Editing a nanobody against DsrE

The target is the sulfur reduction protein DsrE from Lactiplantibacillus, or possibly one domain of it.

Target sequence: MTNLVVHVDEPAKVAMAISNVQNFVAVRPTSTVVVVVNGPAITTLTTSAWDALRQALPQVEIDACHNAMASHQISKAQLPSTVTIVPAGVVRIADLQAEGYAYLRP

Its site combines helical surface around Gln22 and Ala56 with loop residues including Pro29, Pro58, Gln59 and Ser81. The binder is a nanobody, with three variable loops, CDR1 to CDR3, on a supporting framework.

Starting binder: QVQLQESGGGLVQPGGSLRLSCIASGRLSSILQIGWFRQVPGKERTFVSGILPGGGATYYVNSVKGRFTISRDRAKNTVYLQMNSLKPEDTAVYYCAAYDIEELVLYWGQGTQVTVSS

The predicted pose of the binder on its target:
């Protein structure tokens, strides 16, 4: 069983990231998928770009990097309640890889 | 288009059971997951349970695990939610939703009211 962490740090990559997640879930439905959003892509979490995925596949965890939120003046209140805030996206990714997650950057 | 029709809601006493049905029709080839959501007045819709068509993998929000069971009948294009050990906190409008991975949208049914009250 392969678990996957998907790293999205560029706004232009969100659509491809969503496609990759959907394909992975379809083939590996019992695996855990975590999406970690940092860098400039953090601003996409205040838009509708993630809404269908977030609502439809809540087994897919979406993590927001707090440091990126602070850099872009995004508060917790601006994010959907289903998004998990982590202190640092890079640390979350490193911890997941230490647990054996495969890493994908679309 | 995808059309979803819910049924099976109603009034039940705490500890009781209900079975919701969702009949799906239309273009289903791009639907990855069908699931149930619920909404309490004044709050957003929240996920309850989902099922993948291929492998039958199921997902539940923690508050319903062990009490609710999602299943499907492929021949009838119908998804069921068996709700056991119902609590007043389960009172909500329950919506069936289908996730279309080609259009990246959710299709919604009309909703069915579930009321758990003594």

Numbering is sequential along each chain and follows no antibody scheme. All structures and binding verdicts here are computed predictions, not measurements. Each design is made from the best one so far, the reference, and compared with it.

Problem. Binder Leu32, in CDR1, rests against target Gln22, Ala26 and Leu57, while Ile101, in CDR3, touches target Gln22. Does changing leucine 32 to phenylalanine and isoleucine 101 to valine undermine what the reference does well?

Solution. Yes, predicted binding falls. The binder cannot be placed reliably. The ring may crowd the helix, or valine may fall short of it, but the paired edits cannot be separated.

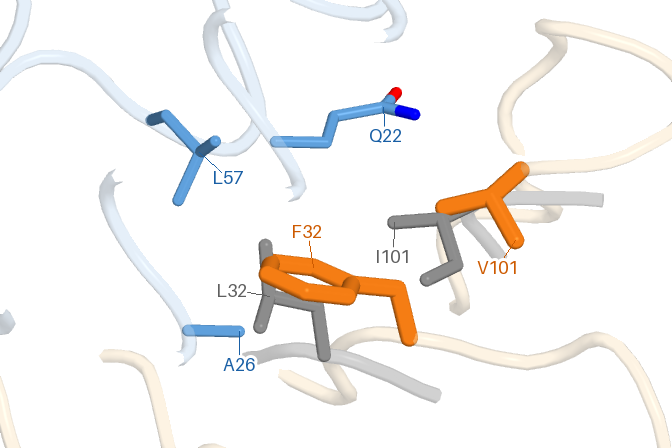
Leucine 32 to phenylalanine and isoleucine 101 to valine near target Gln22, Ala26 and Leu57, with old side chains gray, new ones orange and target residues blue. In every panel, a dashed line is a polar contact in that particular model; only those that persist from model to model count as bonds in the text.

Problem. Binder Tyr59, in CDR2, hydrogen-bonds to the backbone of target Pro29 and leans on target Gln59. Leu104, in CDR3, only grazes target Ile18, Gln22 and Ala52. How does changing tyrosine 59 to leucine and leucine 104 to glycine affect the binder?

Solution. It probably underperforms the reference. No dependable pose emerges. Leucine has no hydroxyl to keep the hydrogen bond, and glycine may loosen CDR3, so either could be responsible.

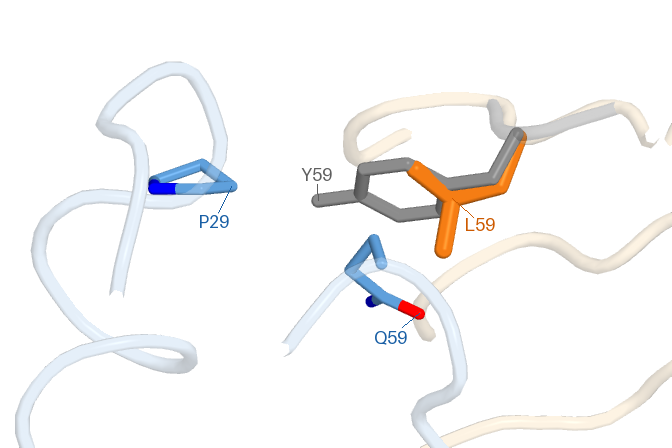
Tyrosine 59 to leucine, overlaid on the reference pose near target Pro29 and Gln59.

Problem. In CDR3, binder Tyr99 hydrogen-bonds to target Gln22 and nestles against it and Ala52, Leu53, Ala56 and Leu57. Binder Leu106 covers target Gln55 and Ala56. Is changing tyrosine 99 to aspartate and leucine 106 to phenylalanine favourable or unfavourable?

Solution. Unfavourable, by prediction, and the pose is uncertain. A short, charged side chain seems ill suited to this largely nonpolar patch, though the added bulk at 106 may also hurt.

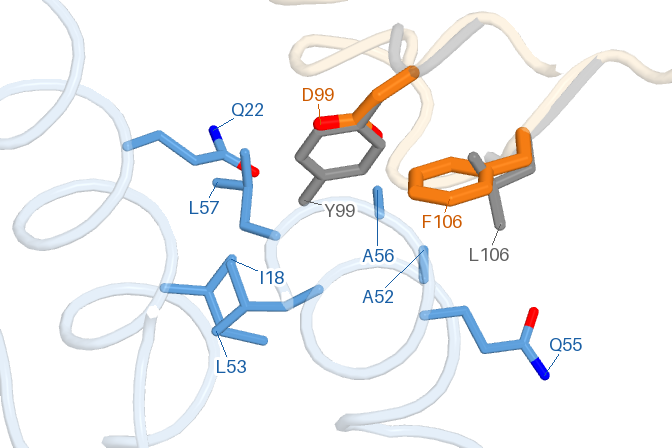
Tyrosine 99 to aspartate and leucine 106 to phenylalanine, overlaid on the reference pose near target Gln22, Gln55, Ala56 and Leu57.

Problem. Return to binder Leu32, lying against target Gln22, Ala26 and Leu57. Say whether changing leucine 32 to isoleucine raises binding.

Solution. It doesn't; it lowers predicted binding and leaves the placement in doubt. Isoleucine is equally large but branches nearer the backbone, so shape probably matters here as well as hydrophobicity.

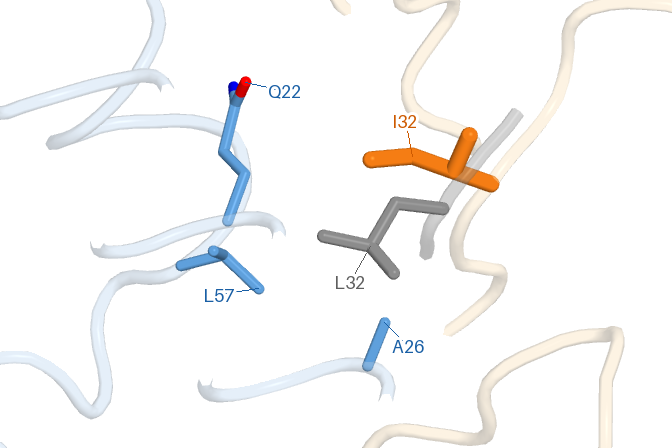
Leucine 32 to isoleucine beside target Gln22, Ala26 and Leu57.

Problem. Binder Gln33, in CDR1, hydrogen-bonds to target Gln59 and the backbone of Ala56, and touches target Leu57. What does changing glutamine 33 to isoleucine do to binding?

Solution. It strengthens predicted binding, and this design becomes the reference. Ile33 keeps the Leu57 contact but gives up the hydrogen bonds. Binder Leu52 also slips off target Pro29, and Tyr99 off target Leu57. These losses do not explain the gain, though a nonpolar side chain may be easier to bury here.

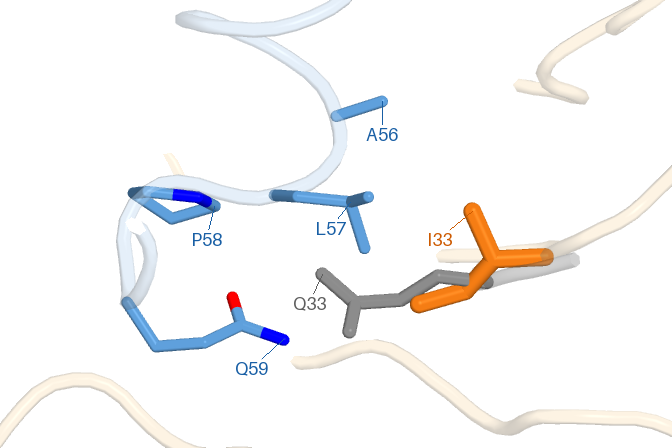
Glutamine 33 to isoleucine beside target Ala56, Leu57, Pro58 and Gln59.

Problem. Binder Tyr99 now meets target Ala52 and Ala56 and still hydrogen-bonds to Gln22, while binder Leu104 skims Ile18, Gln22 and Ala52. Does changing tyrosine 99 to glutamine and leucine 104 to phenylalanine undermine the reference?

Solution. Yes, predicted binding drops sharply, with no trustworthy pose. Glutamine can form hydrogen bonds but lacks tyrosine's broad face. Phenylalanine might also crowd the helices.

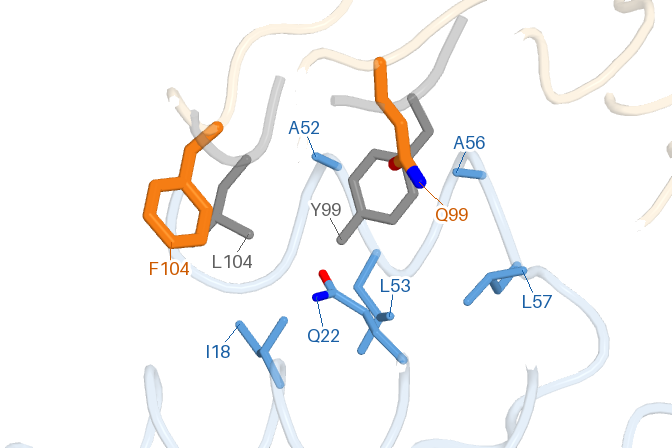
Tyrosine 99 to glutamine and leucine 104 to phenylalanine, overlaid on the reference pose near target Ile18, Gln22 and Ala52.

Problem. Binder Ala57, in CDR2, touches target Pro29. Evaluate how changing alanine 57 to tyrosine affects the binder.

Solution. It probably matches the reference, so the edit is not kept. Tyr57 reaches target Thr30 as well as Pro29, and binder Leu52 regains Pro29. The loop apparently has room for a ring, but extra contact need not bring a gain.

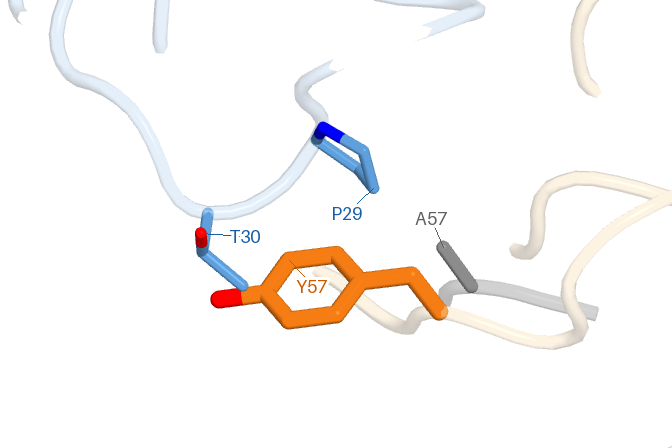
Alanine 57 to tyrosine beside target Pro29 and Thr30.

Problem. Binder Tyr59 links the backbone of target Pro29 with target Gln59, and Val105, in CDR3, just brushes target Ala52. Is changing tyrosine 59 to proline and valine 105 to isoleucine favourable or unfavourable?

Solution. Strongly unfavourable in the prediction, which finds no settled pose. Proline removes the hydroxyl and may distort the binder's backbone, although the edit at 105 could share the blame.

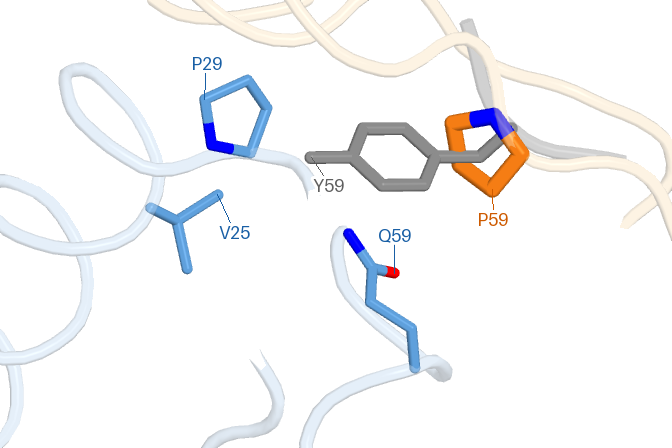
Tyrosine 59 to proline, overlaid on the reference pose near target Val25, Pro29 and Gln59.

Problem. In CDR2, binder Leu52 makes only glancing contact with target Val25 and Pro29, and Ala57 touches Pro29. Say whether changing leucine 52 to methionine and alanine 57 to tyrosine raises binding.

Solution. It is predicted to, and both edits enter the reference. Met52 settles on Val25, and Tyr57 covers Pro29 and Thr30. Binder Tyr99 regains target Leu57 but packs less against Gln22. Since Tyr57 alone was neutral, methionine's longer, flexible reach probably makes the difference, perhaps with the ring's help.

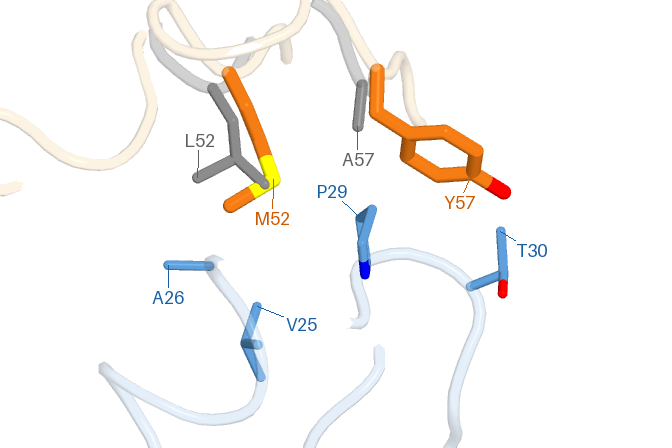
Leucine 52 to methionine and alanine 57 to tyrosine beside target Val25, Pro29 and Thr30.

Problem. Binder Tyr59 now lies against target Pro58 and Gln59, hydrogen-bonding to Gln59 and the backbone of Pro29. What does changing tyrosine 59 to valine do to binding?

Solution. It weakens predicted binding. Val59 holds no lasting contact with the target. Binder Tyr57 takes over the bond to Pro29, and Tyr99 closes against target Gln22, without making up the loss. Bridging these target loops seems to need tyrosine's length and hydroxyl.

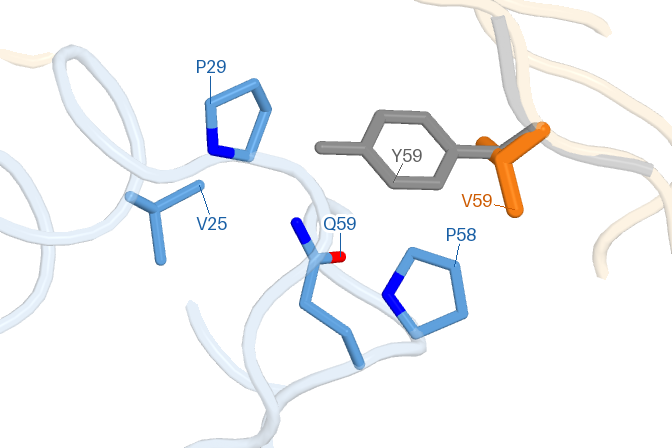
Tyrosine 59 to valine near target Pro29, Pro58 and Gln59.

Problem. Binder Tyr99 hydrogen-bonds to target Gln22 and sits among Ala52, Leu53, Ala56 and Leu57. Does changing tyrosine 99 to isoleucine undermine the reference?

Solution. Yes, the predicted loss is large, and the pose becomes unreliable. This lone edit suggests that hydrophobicity is not enough: isoleucine offers neither a flat ring nor a polar tip for Gln22.

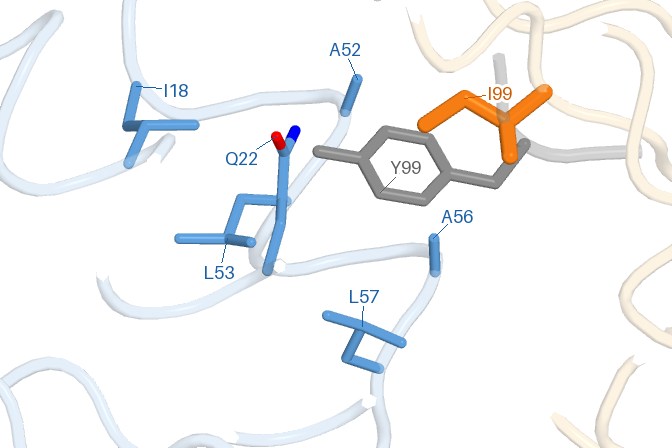
Tyrosine 99 to isoleucine, overlaid on the reference pose near target Gln22, Ala52, Leu53, Ala56 and Leu57.

Problem. Binder Met52 rests on target Val25, and Tyr99 spans from target Gln22 to the patch around Ala56. Evaluate how changing methionine 52 to leucine and tyrosine 99 to serine affects the binder.

Solution. It probably underperforms the reference by a wide margin, and no convincing placement appears. Serine keeps a hydroxyl but likely cannot carry it to Gln22 or cover the patch. The edit at 52 may add to the loss.

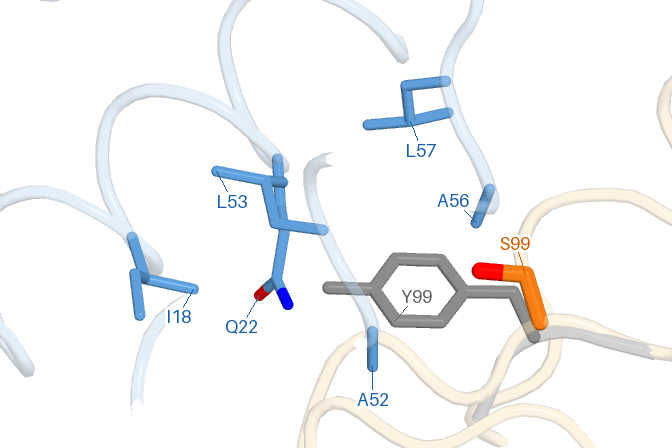
Tyrosine 99 to serine, overlaid on the reference pose near target Gln22, Ala52, Ala56 and Leu57.

Problem. Binder Leu106 lies over target Gln55 and Ala56. State whether changing leucine 106 to isoleucine is favourable or unfavourable.

Solution. It is predicted to be very unfavourable, with no clear pose. As at binder position 32, moving the branch point may spoil a close fit against a helix.

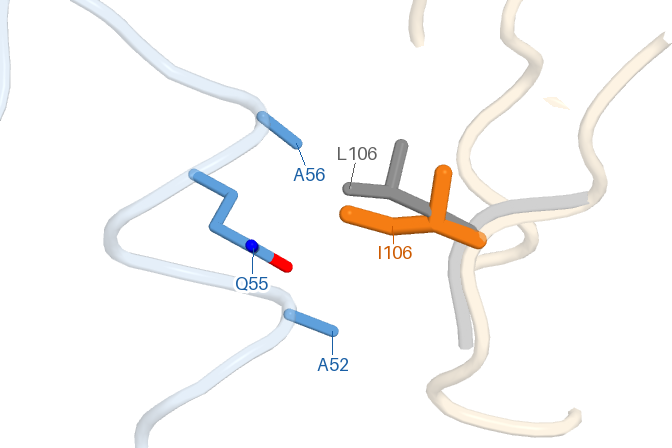
Leucine 106 to isoleucine, overlaid on the reference pose near target Ala52, Gln55 and Ala56.

Problem. Binder Leu104 is only loosely in touch with target Ile18, Gln22 and Ala52. Say whether changing leucine 104 to valine raises binding.

Solution. It does in the prediction, and the edit is carried forward. Val104 fits against Ile18. Binder Tyr99 packs against Gln22 again, and the backbone of binder Ile101 gains a hydrogen bond to that same residue. A compact nonpolar side chain probably lets CDR3 seat more closely.

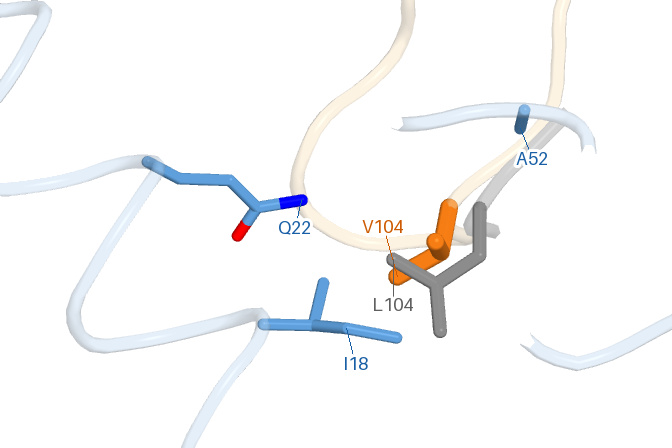
Leucine 104 to valine beside target Ile18, Gln22 and Ala52.

Problem. Binder Leu106 still covers target Gln55 and Ala56. What does changing leucine 106 to lysine do to binding?

Solution. It greatly weakens predicted binding, and the binder finds no definite position. Lysine loses leucine's branched shape and brings a charge that neither target residue can balance. With the isoleucine result, this suggests a demand for leucine's particular fit.

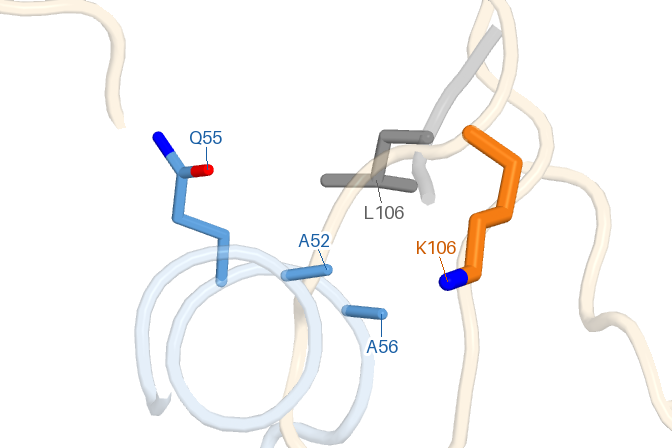
Leucine 106 to lysine, overlaid on the reference pose near target Ala52, Gln55 and Ala56.

Problem. Binder Tyr99 hydrogen-bonds to target Gln22 and presses on it and Ala52, Leu53, Ala56 and Leu57. Binder Val105 scarcely reaches target Ala52. Does changing tyrosine 99 to arginine and valine 105 to isoleucine undermine the reference?

Solution. Yes, severely, according to the prediction, and the pose is doubtful. Arginine has length but would put a charge among nonpolar residues. Ile105 is never tried alone, so its share is unknown.

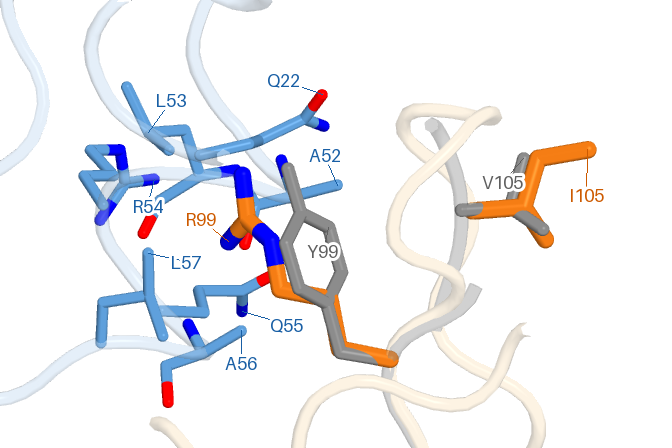
Tyrosine 99 to arginine and valine 105 to isoleucine, overlaid on the reference pose near target Gln22, Ala52, Ala56 and Leu57.

Problem. Binder Met52 now contacts both target Val25 and Pro29. Evaluate how changing methionine 52 to leucine, on its own, affects the binder.

Solution. It probably underperforms the reference. Leu52 merely brushes target Val25, Ala26 and Pro29. With binder Tyr57 unchanged, this isolates methionine's contribution, which likely comes from its longer reach.

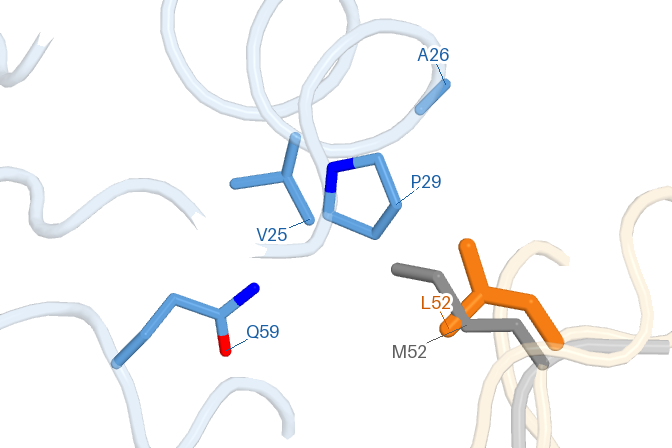
Methionine 52 to leucine beside target Val25, Ala26 and Pro29.

Problem. Binder Pro53, in CDR2, has no sustained contact with the target. State whether changing proline 53 to alanine is favourable or unfavourable.

Solution. Favourable, by prediction, and the edit is kept. Ala53 makes no sustained contact either, so contacts do not explain the gain. Removing proline's constraint might help CDR2 settle.

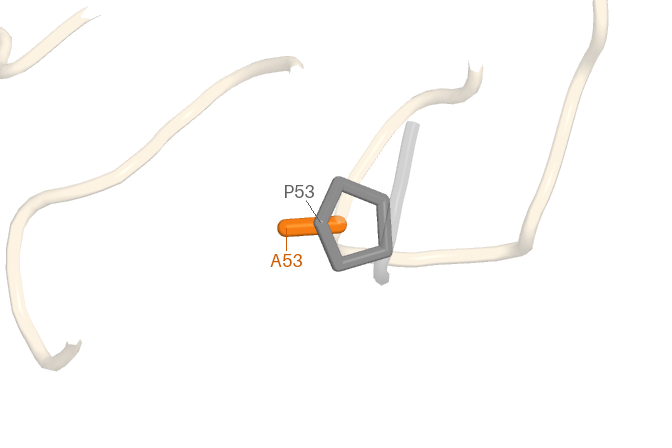
Proline 53 to alanine, with no target residue near enough to be drawn.

That design is the best overall, with a confidently modelled interface and predicted binding far better than the start. It carries glutamine 33 to isoleucine, leucine 52 to methionine, proline 53 to alanine, alanine 57 to tyrosine and leucine 104 to valine.

Final binder: QVQLQESGGGLVQPGGSLRLSCIASGRLSSILIIGWFRQVPGKERTFVSGIMAGGGYTYYVNSVKGRFTISRDRAKNTVYLQMNSLKPEDTAVYYCAAYDIEEVVLYWGQGTQVTVSS

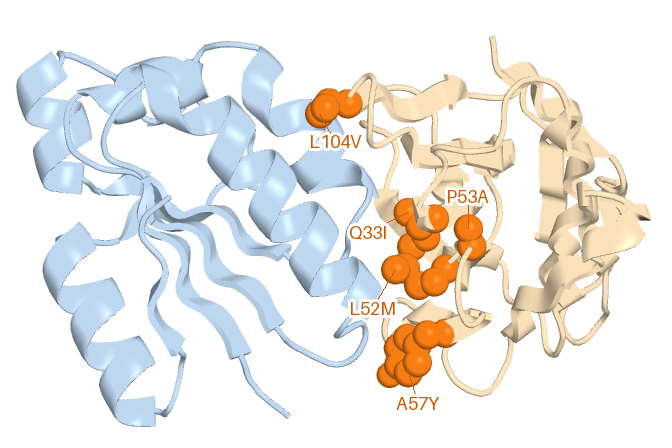
The final complex, with the target pale blue, the binder pale orange and side chains that differ from the start as orange spheres.

What does this target want from a binder? On its helices, the predictions favor tyrosine at binder position 99, covering the nonpolar patch around target Ala56 and hydrogen-bonding to Gln22. They favor leucines at 32 and 106, a compact valine at 104 against target Ile18, and methionine at 52 against target Val25. On its loops, they favor tyrosine at 59, bridging target Pro29 and Gln59, and tolerate another at 57. Isoleucine at 33 and alanine at 53 help for reasons the contacts leave open.

Binder Ile101 retains its hold on target Gln22. In the framework, Phe37, Phe47 and Glu44 meet target Gln55, Pro58 and Ser81 respectively, though none is tested by an edit.

The predictions argue against giving up the tyrosine at 59 or 99, putting lysine at 106, or treating isoleucine as interchangeable with leucine at 32 and 106. They favor nonpolar side chains of closely matched shape, with hydrogen bonds to target Gln22, Gln59 and the backbone of Pro29.